# Changing a nanobody against the PUA domain of glutamate 5-kinase

The target is the PUA domain of glutamate 5-kinase from Streptococcus suis.

Target sequence: DAAVEVDAGAVDAMLHQGRSLLATGVKALEGDFEVGQVVEVYSQADHRLIGKGRVKLSSKDLQDQLANGRAEGVLIHRN

Starting nanobody: EVQLQESGGGLVQAGGSLRLSCAASGRTSRIGTMGWFRQAPGKEREFVAEISWASGSTYYADSVKGRFTISRDNAKNTVYLQMNSLKPEDTAVYYCAARGVRTSDRDYWGQGTQVTVSS

Backbone model:
């Protein structure tokens, strides 16, 4: 029930480079989630599901960081 | 379910300014982005501007860049469209729209507010 939408750089990093999803790569989110929850990851460009991952921030904290321009660090580690 | 309520439309002279508001209520955690579309008589509905709720990233149609500014007030679940340097061709019904992250379609629409720009 929870999801994040990420920019093209984040999609490329995750799918083609095997890298973690950085918090700054998130452009939108849907639903509520807590630290440690598995959420779906969608591409902003085509709105397709590109994967799932365990988040390091709650939805509230992520929203606060993004709204204030302070998003930093890893949101979802590469498993 | 999400409800969207627009306000702020009206009649304005060319070169003038107008600010539209769109308040969201209901299950607003379902909203990933909000934005504005417009439809002039006899034309298809066209995209105007959009803002991502979490990040604040904005996107504009070429025809309005530099003249219109979309913004948000997180506390009020409200987006605004500041329209400056208005032209007669901006005359249309303006619709607020929202979508979630999981869908590409705009799932929620307001009833529309008329903007008329006289020469």
């Amino acid at each position: 029930d929870a999801a994040v939408e990420v920019d093209a750089g984040a999609v490329d990093a995750m799918l083609h480079q095997g890298r973690s999803l950085l918090a700054t790569g998130v452009k939108a989110l849907e639903g509520d989630f807590e630290v440690g929850q598995v959420v779906e990851v969608y591409s902003q460009a085509d709105h397709r599901l590109i994967g799932k991952g365990r988040v390091k921030l709650s939805s509230k904290d992520l929203q606060d960081q993004l709204a204030n321009g302070r998003a930093e660090g890893v949101l979802i580690h590469r498993n | 379910e999400v409800q969207l309520q627009e306000s702020g439309g009206g009649l304005v002279q060319a070169g003038g300014s107008l600010r539209l508001s769109c308040a969201a209520s209901g299950r607003t955690s379902r909203i990933g982005t909000m934005g504005w579309f417009r439809q002039a008589p006899g034309k298809e509905r066209e995209f105007v501007a959009e803002i991502s709720w979490a990040s604040g990233s904005t996107y504009y149609a070429d025809s309005v860049k530099g003249r219109f500014t979309i913004s948000r007030d997180n506390a009020k679940n409200t987006v605004y469209l500041q329209m400056n340097s208005l032209k007669p061709e901006d005359t249309a019904v303006y619709y607020c729209a929202a979508r979630g992250v999981r869908t590409s379609d705009r799932d929620y629409w307001g009833q529309g507010t008329q903007v008329t720009v006289s020469s």

All structures and effects on binding described here are computed predictions, not laboratory measurements.

## R30N+S57T

The mutant R30N+S57T leaves predicted binding essentially unchanged from the template, the best design so far, which is still the starting nanobody. In CDR1, binder R30 forms a salt bridge with target E30, whereas asparagine only grazes it. In CDR2, serine and threonine at position 57 both make marginal contact with target K27. Binder S104 also loses its packing against target H47. Neither lost contact appears essential here, and the changes are not kept.

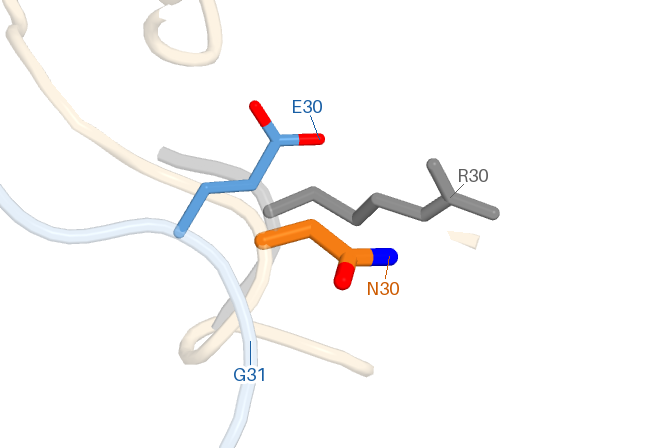
R30N beside target E30 and G31, with the old side chain in gray, the new one in orange and target residues in blue. Each close-up shows one of several predicted models, with close polar atoms joined by dashes; only those that persist from model to model count as bonds in the text.

## R102G

R102G, in CDR3, is predicted to weaken binding. The arginine hydrogen-bonds to the backbone of target D1, packs against D1 and Y42, and pairs with the charge of E40. With glycine, the model finds no reliable placement for the nanobody, which suggests that this particular template depends on those contacts.

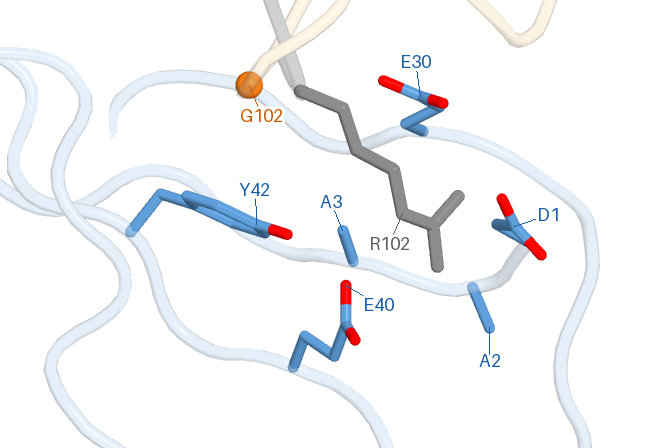
R102G near target D1, E40 and Y42.

## R30Y+R102T

The predicted effect of R30Y+R102T is negative. The mutant gives up the arginines that form salt bridges with target E30 and E40, and its docking becomes uncertain. Losing positive charge beside acidic residues is a plausible cause, although the two changes cannot be separated.

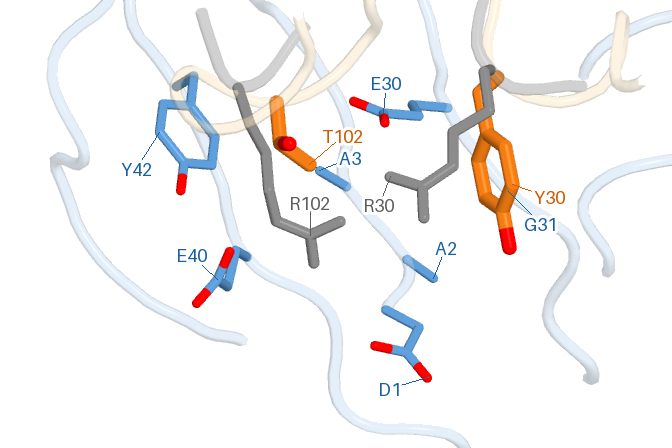
R30Y+R102T laid onto the template's pose, near target D1, E30, E40 and Y42.

## A54S

With A54S, in CDR2, the nanobody is a poorer predicted binder. The alanine methyl group rests against target A28 and L29, and the serine mutant has no well-defined binding mode. A hydroxyl group is costly to remove from water unless it finds a partner, so it probably suits this nonpolar patch less well.

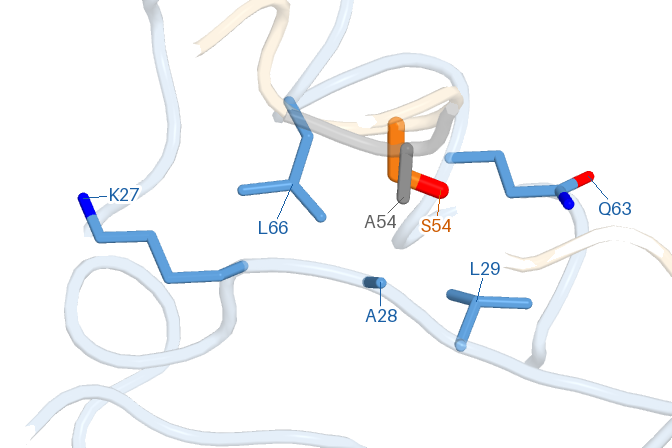
A54S beside target A28, L29, Q63 and L66.

## R99N

R99N makes the nanobody less likely to bind, by the model. In the template, this CDR3 arginine forms a salt bridge with target E5. Asparagine is shorter and neutral, and the mutant cannot be placed with confidence. The change may leave the carboxylate of E5 without a good partner.

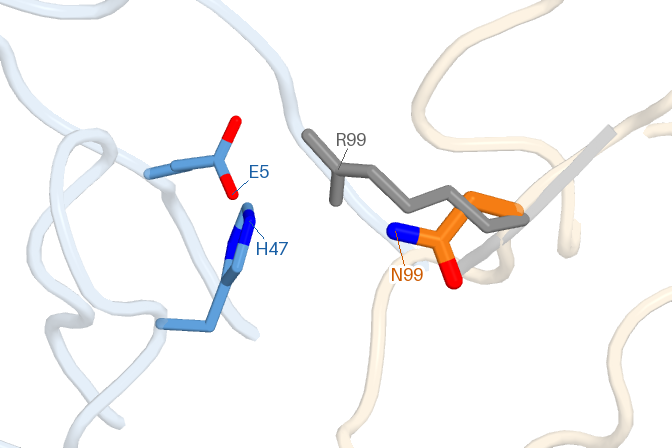
R99N laid onto the template's pose, with target E5 and H47.

## S55N+G100N

Together, S55N+G100N have a negative predicted effect. Binder S55, in CDR2, lies against target K27 and hydrogen-bonds to its backbone through both main chain and side chain. Binder G100, in CDR3, only brushes target E30. The modelled complex is too uncertain to show whether disturbed hydrogen bonds, the loss of a flexible glycine or something else is responsible.

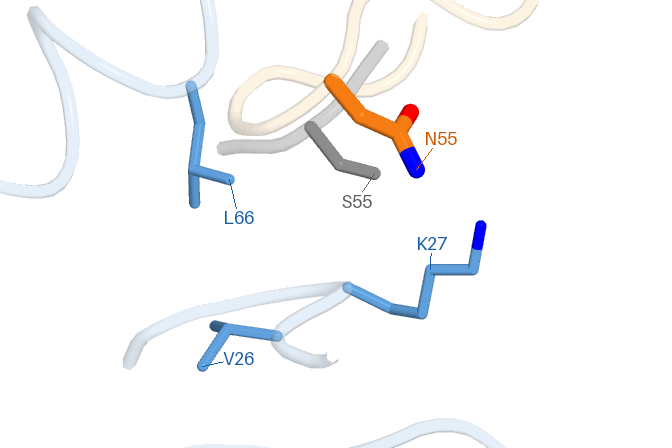
S55N near target V26, K27 and L66.

## A54S+R99Y

The mutant A54S+R99Y is a poorer predicted binder, so the starting nanobody remains the template. The changes alter the alanine that touches target A28 and L29 and remove the charge that pairs with target E5, and no dependable complex emerges. Because A54S is already unfavorable alone, this result says little about tyrosine at position 99.

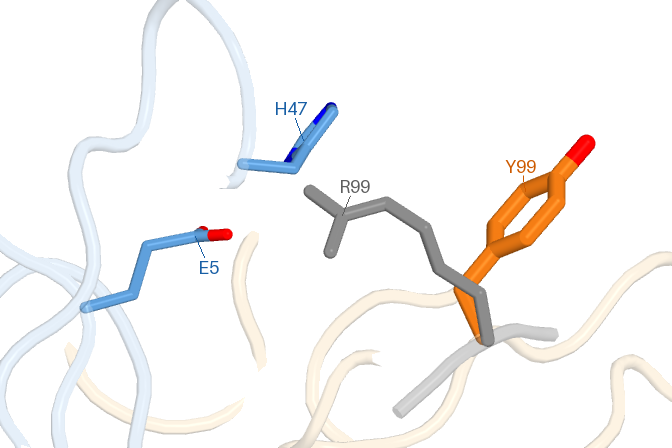
R99Y laid onto the template's pose, with target E5 and H47.

## S55L

S55L is predicted to strengthen binding, and the mutant becomes the template. The serine's hydrogen bonds to the backbone of target K27 give way to leucine packing against target V26, K27, A28, L29, Q63 and L66. In CDR3, binder V101 also gains contact with target V4. The leucine reaches from a strand to a neighboring helix, and burying this largely nonpolar surface appears to more than repay the lost hydrogen bonds.

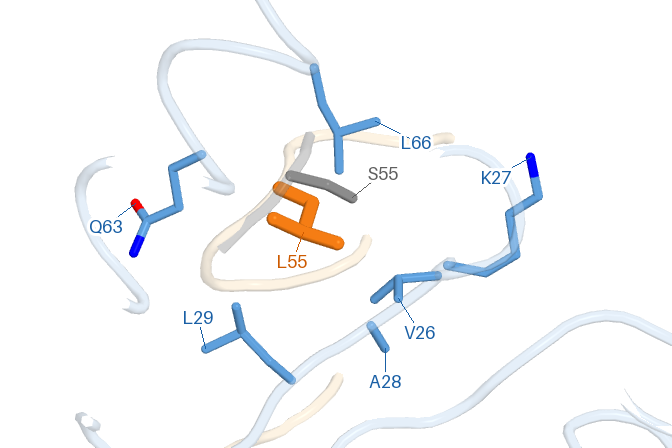
S55L, with the old binder laid onto the new pose, among target V26, K27, A28, L29, Q63 and L66.

## T33Y

T33Y, in CDR1, has a positive predicted effect and is carried forward. Threonine scarcely reaches target A28, whereas tyrosine packs against target A28 and E5 and hydrogen-bonds to E5 and Q44. Its ring seems to fill the gap while carrying a hydroxyl group out to polar partners.

The gain comes despite losses elsewhere. Binder L55 no longer packs against target V26 and A28, and binder R99 loses its salt bridge with target E5, so tyrosine may be taking over as the partner of that glutamate.

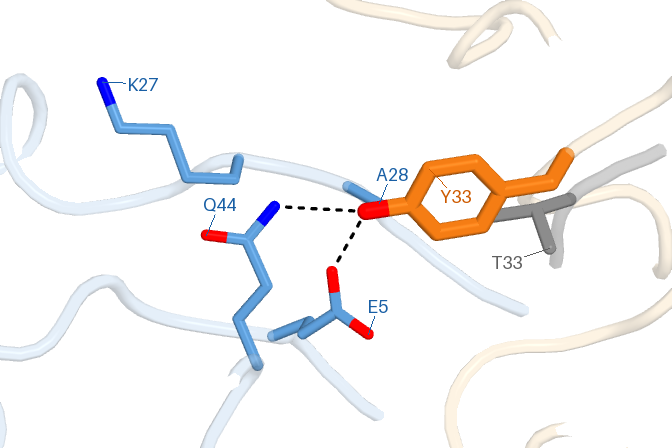
T33Y with target E5, K27, A28 and Q44.

## L55H+R102G

L55H+R102G gives a far better predicted binder, which becomes the template. At binder position 55, leucine packs against target K27 and L66, while histidine retains only K27. Binder R102 gives up a hydrogen bond to the backbone of target D1, salt bridges with E30 and E40, and packing against Y42. In their place, the backbone of G102 hydrogen-bonds to target E5.

The contacts alone do not explain so large a gain. Glycine may let CDR3 settle against E5 once other loops hold the nanobody in place. R102G alone is unfavorable in the starting nanobody, so its effect seems to depend on context, perhaps on Y33 or H55, and neither change here can take sole credit.

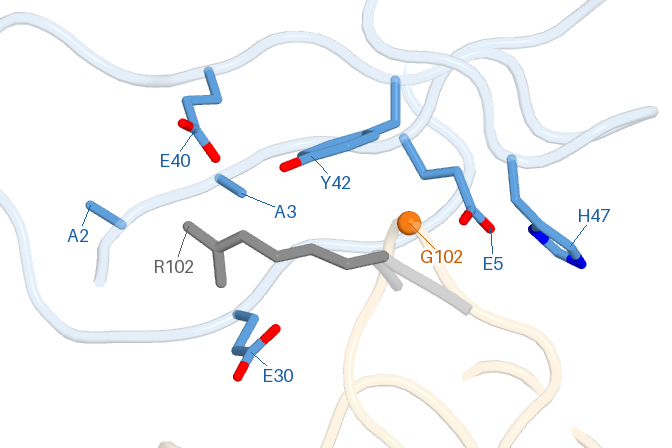
R102G near target E5, E30, E40 and Y42.

## H55S+G102R

H55S+G102R, which restores two starting residues, is predicted to weaken binding and is not kept. Like histidine, serine packs against target K27, and it adds a hydrogen bond to that residue's backbone. Arginine recovers its contacts with target D1, E30, E40 and Y42, but the backbone hydrogen bond to target E5 disappears. A richer set of polar contacts need not be more favorable, possibly because exposed salt bridges compete with water and restrain a flexible side chain.

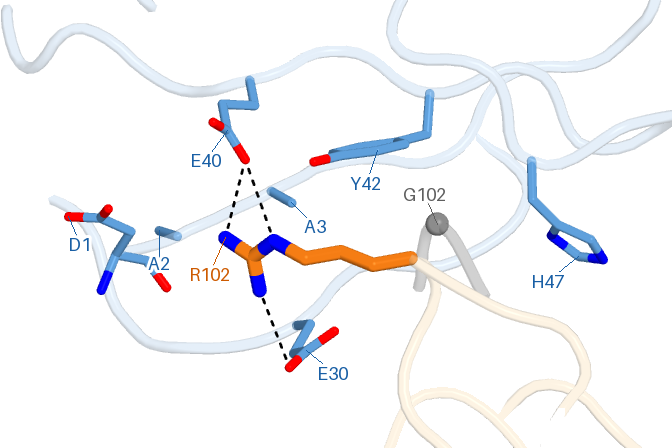
G102R near target D1, E30, E40 and Y42.

## R30V+H55D

The predicted effect of R30V+H55D is strongly negative. Valine trades the salt bridge with target E30 for glancing contact with E30 and G31. Aspartate keeps the packing against target K27 and adds a salt bridge to it. Meanwhile, binder A54 leaves target L29, packs against L66 and forms a main-chain hydrogen bond with A67.

The earlier tolerance of R30N+S57T casts some suspicion on the aspartate, whose charge may be costly beside a nonpolar patch, but no mutant isolates it.

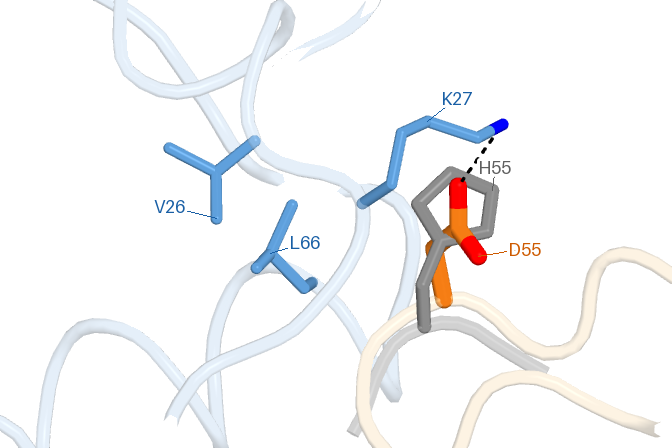
H55D beside target V26, K27 and L66.

## G32N

By the model, G32N leaves the nanobody far less likely to bind. This CDR1 glycine makes only faint contact with target A28 and L29, and the mutant has no reliable pose, so the contacts offer little explanation. There may be no room for the side chain, or the loop may need backbone angles that glycine adopts most easily.

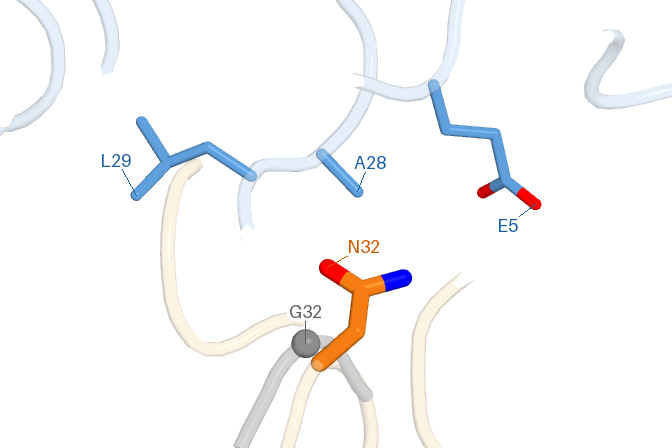
G32N near target E5, A28 and L29.

## G102E

G102E is predicted to weaken binding greatly. The glycine backbone hydrogen-bonds to target E5, and with glutamate the model cannot settle on a complex. Repulsion is a likely reason, since the new carboxylate would sit near target E5, E30 and E40. Lost backbone freedom may add to the cost, and the template keeps G102.

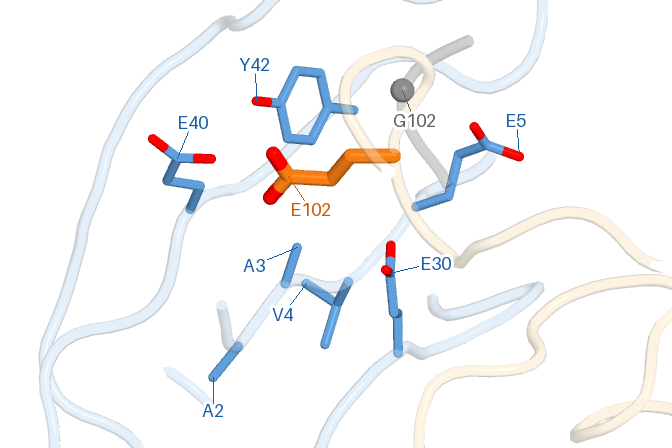
G102E laid onto the template's pose, near target E5, E30, E40 and Y42.

## A54W+Y59F

The CDR2 mutant A54W+Y59F is more likely to bind, by the model, and becomes the template. Where alanine packs only against target L29, tryptophan also covers Q63 and L66 on the helix, and its main chain hydrogen-bonds to that of A67. Binder H55 gains a hydrogen bond to target K27. At position 59, phenylalanine loses the tyrosine's hydrogen bond to target Q44 and hardly touches it.

The broad indole ring is the more plausible source of the gain, although neither change is tested alone.

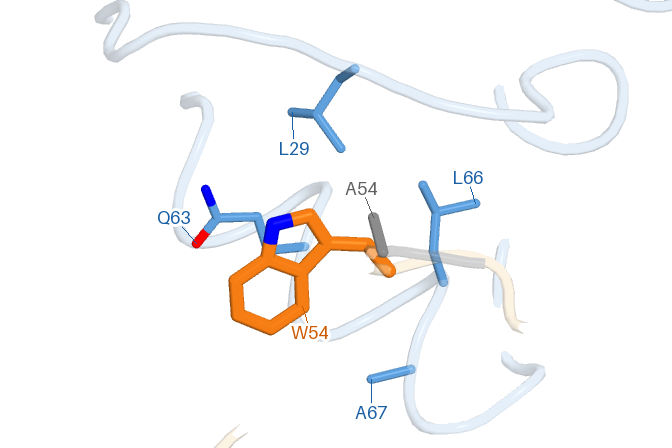
A54W with target L29, Q63, L66 and A67.

## G100Q

G100Q yields a much poorer predicted binder. The CDR3 glycine only skims target E30, yet with glutamine the binding mode is unresolved. Direct contacts do not account for this. The larger residue may instead distort the loop that presents binder V101 and G102.

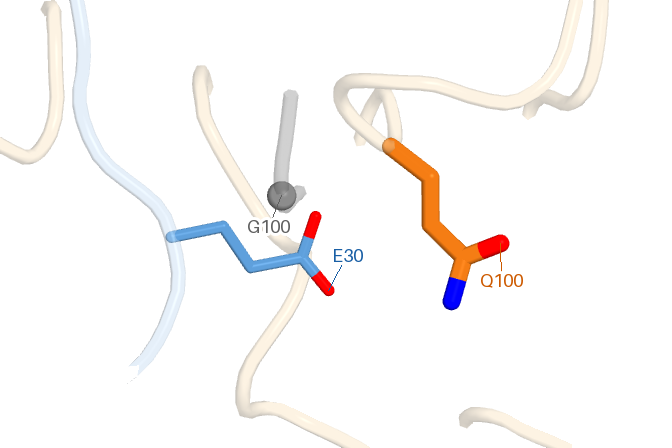
G100Q beside target E30.

## R30D+Y33L

R30D+Y33L has a strongly negative predicted effect, and the template stands. Binder R30 by now only grazes target D1 and E30, but aspartate would bring a like charge near both. Leucine cannot make the hydrogen bonds from binder Y33 to target E5 and Q44, and it may not match the ring's packing against E5 and A28. Without a trustworthy pose, either change or both could be responsible.

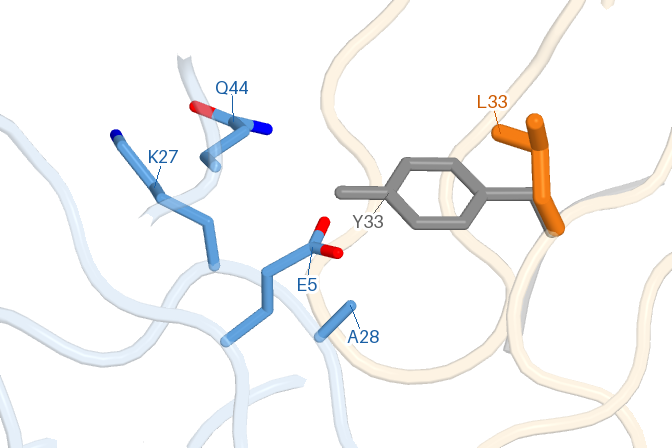
Y33L laid onto the template's pose, with target E5, K27, A28 and Q44.

## The final design: T33Y+A54W+S55H+Y59F+R102G

The best design overall is the template reached with A54W+Y59F. It is a far better predicted binder than the starting nanobody, and its interface is modelled with confidence.

Final nanobody: EVQLQESGGGLVQAGGSLRLSCAASGRTSRIGYMGWFRQAPGKEREFVAEISWWHGSTFYADSVKGRFTISRDNAKNTVYLQMNSLKPEDTAVYYCAARGVGTSDRDYWGQGTQVTVSS

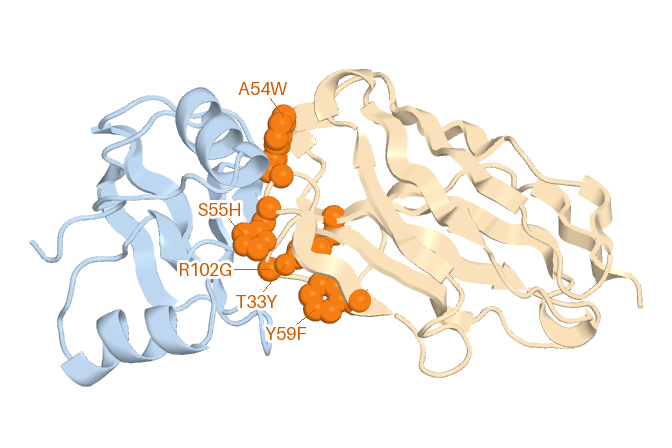
The whole final complex, with the target in pale blue, the binder in pale orange and the side chains that differ from the start as orange spheres.

## What the target wants from a binder

The predictions favor aromatic side chains in CDR1 and CDR2, supported by backbone hydrogen bonds. Binder position 33 suits tyrosine, which packs against target E5 and A28 and hydrogen-bonds to E5 and Q44. Position 54 accommodates a large ring across target L29, Q63 and L66. At position 55, beside target K27, leucine improves on serine, and histidine serves in the best combination. The value of F59 by itself is unknown.

Unchanged residues carry the rest of the interface. Binder S29 hydrogen-bonds to target G31 and D32, and binder S52 to the backbone of target K27. The nonpolar binder V101 lies against target A3, E5, A28, L29 and E30. With Y33 and H55 present, the predictions favor glycine at position 102, where the backbone reaches target E5.

The predictions argue against replacing binder G32 or G100 with amide side chains, against serine at position 54, and against glutamate at position 102. Aspartate at position 30 or 55 is also suspect, though each appears only alongside another change. Salt bridges are a poor guide on this surface: the best predicted interface rests on close packing and hydrogen bonds.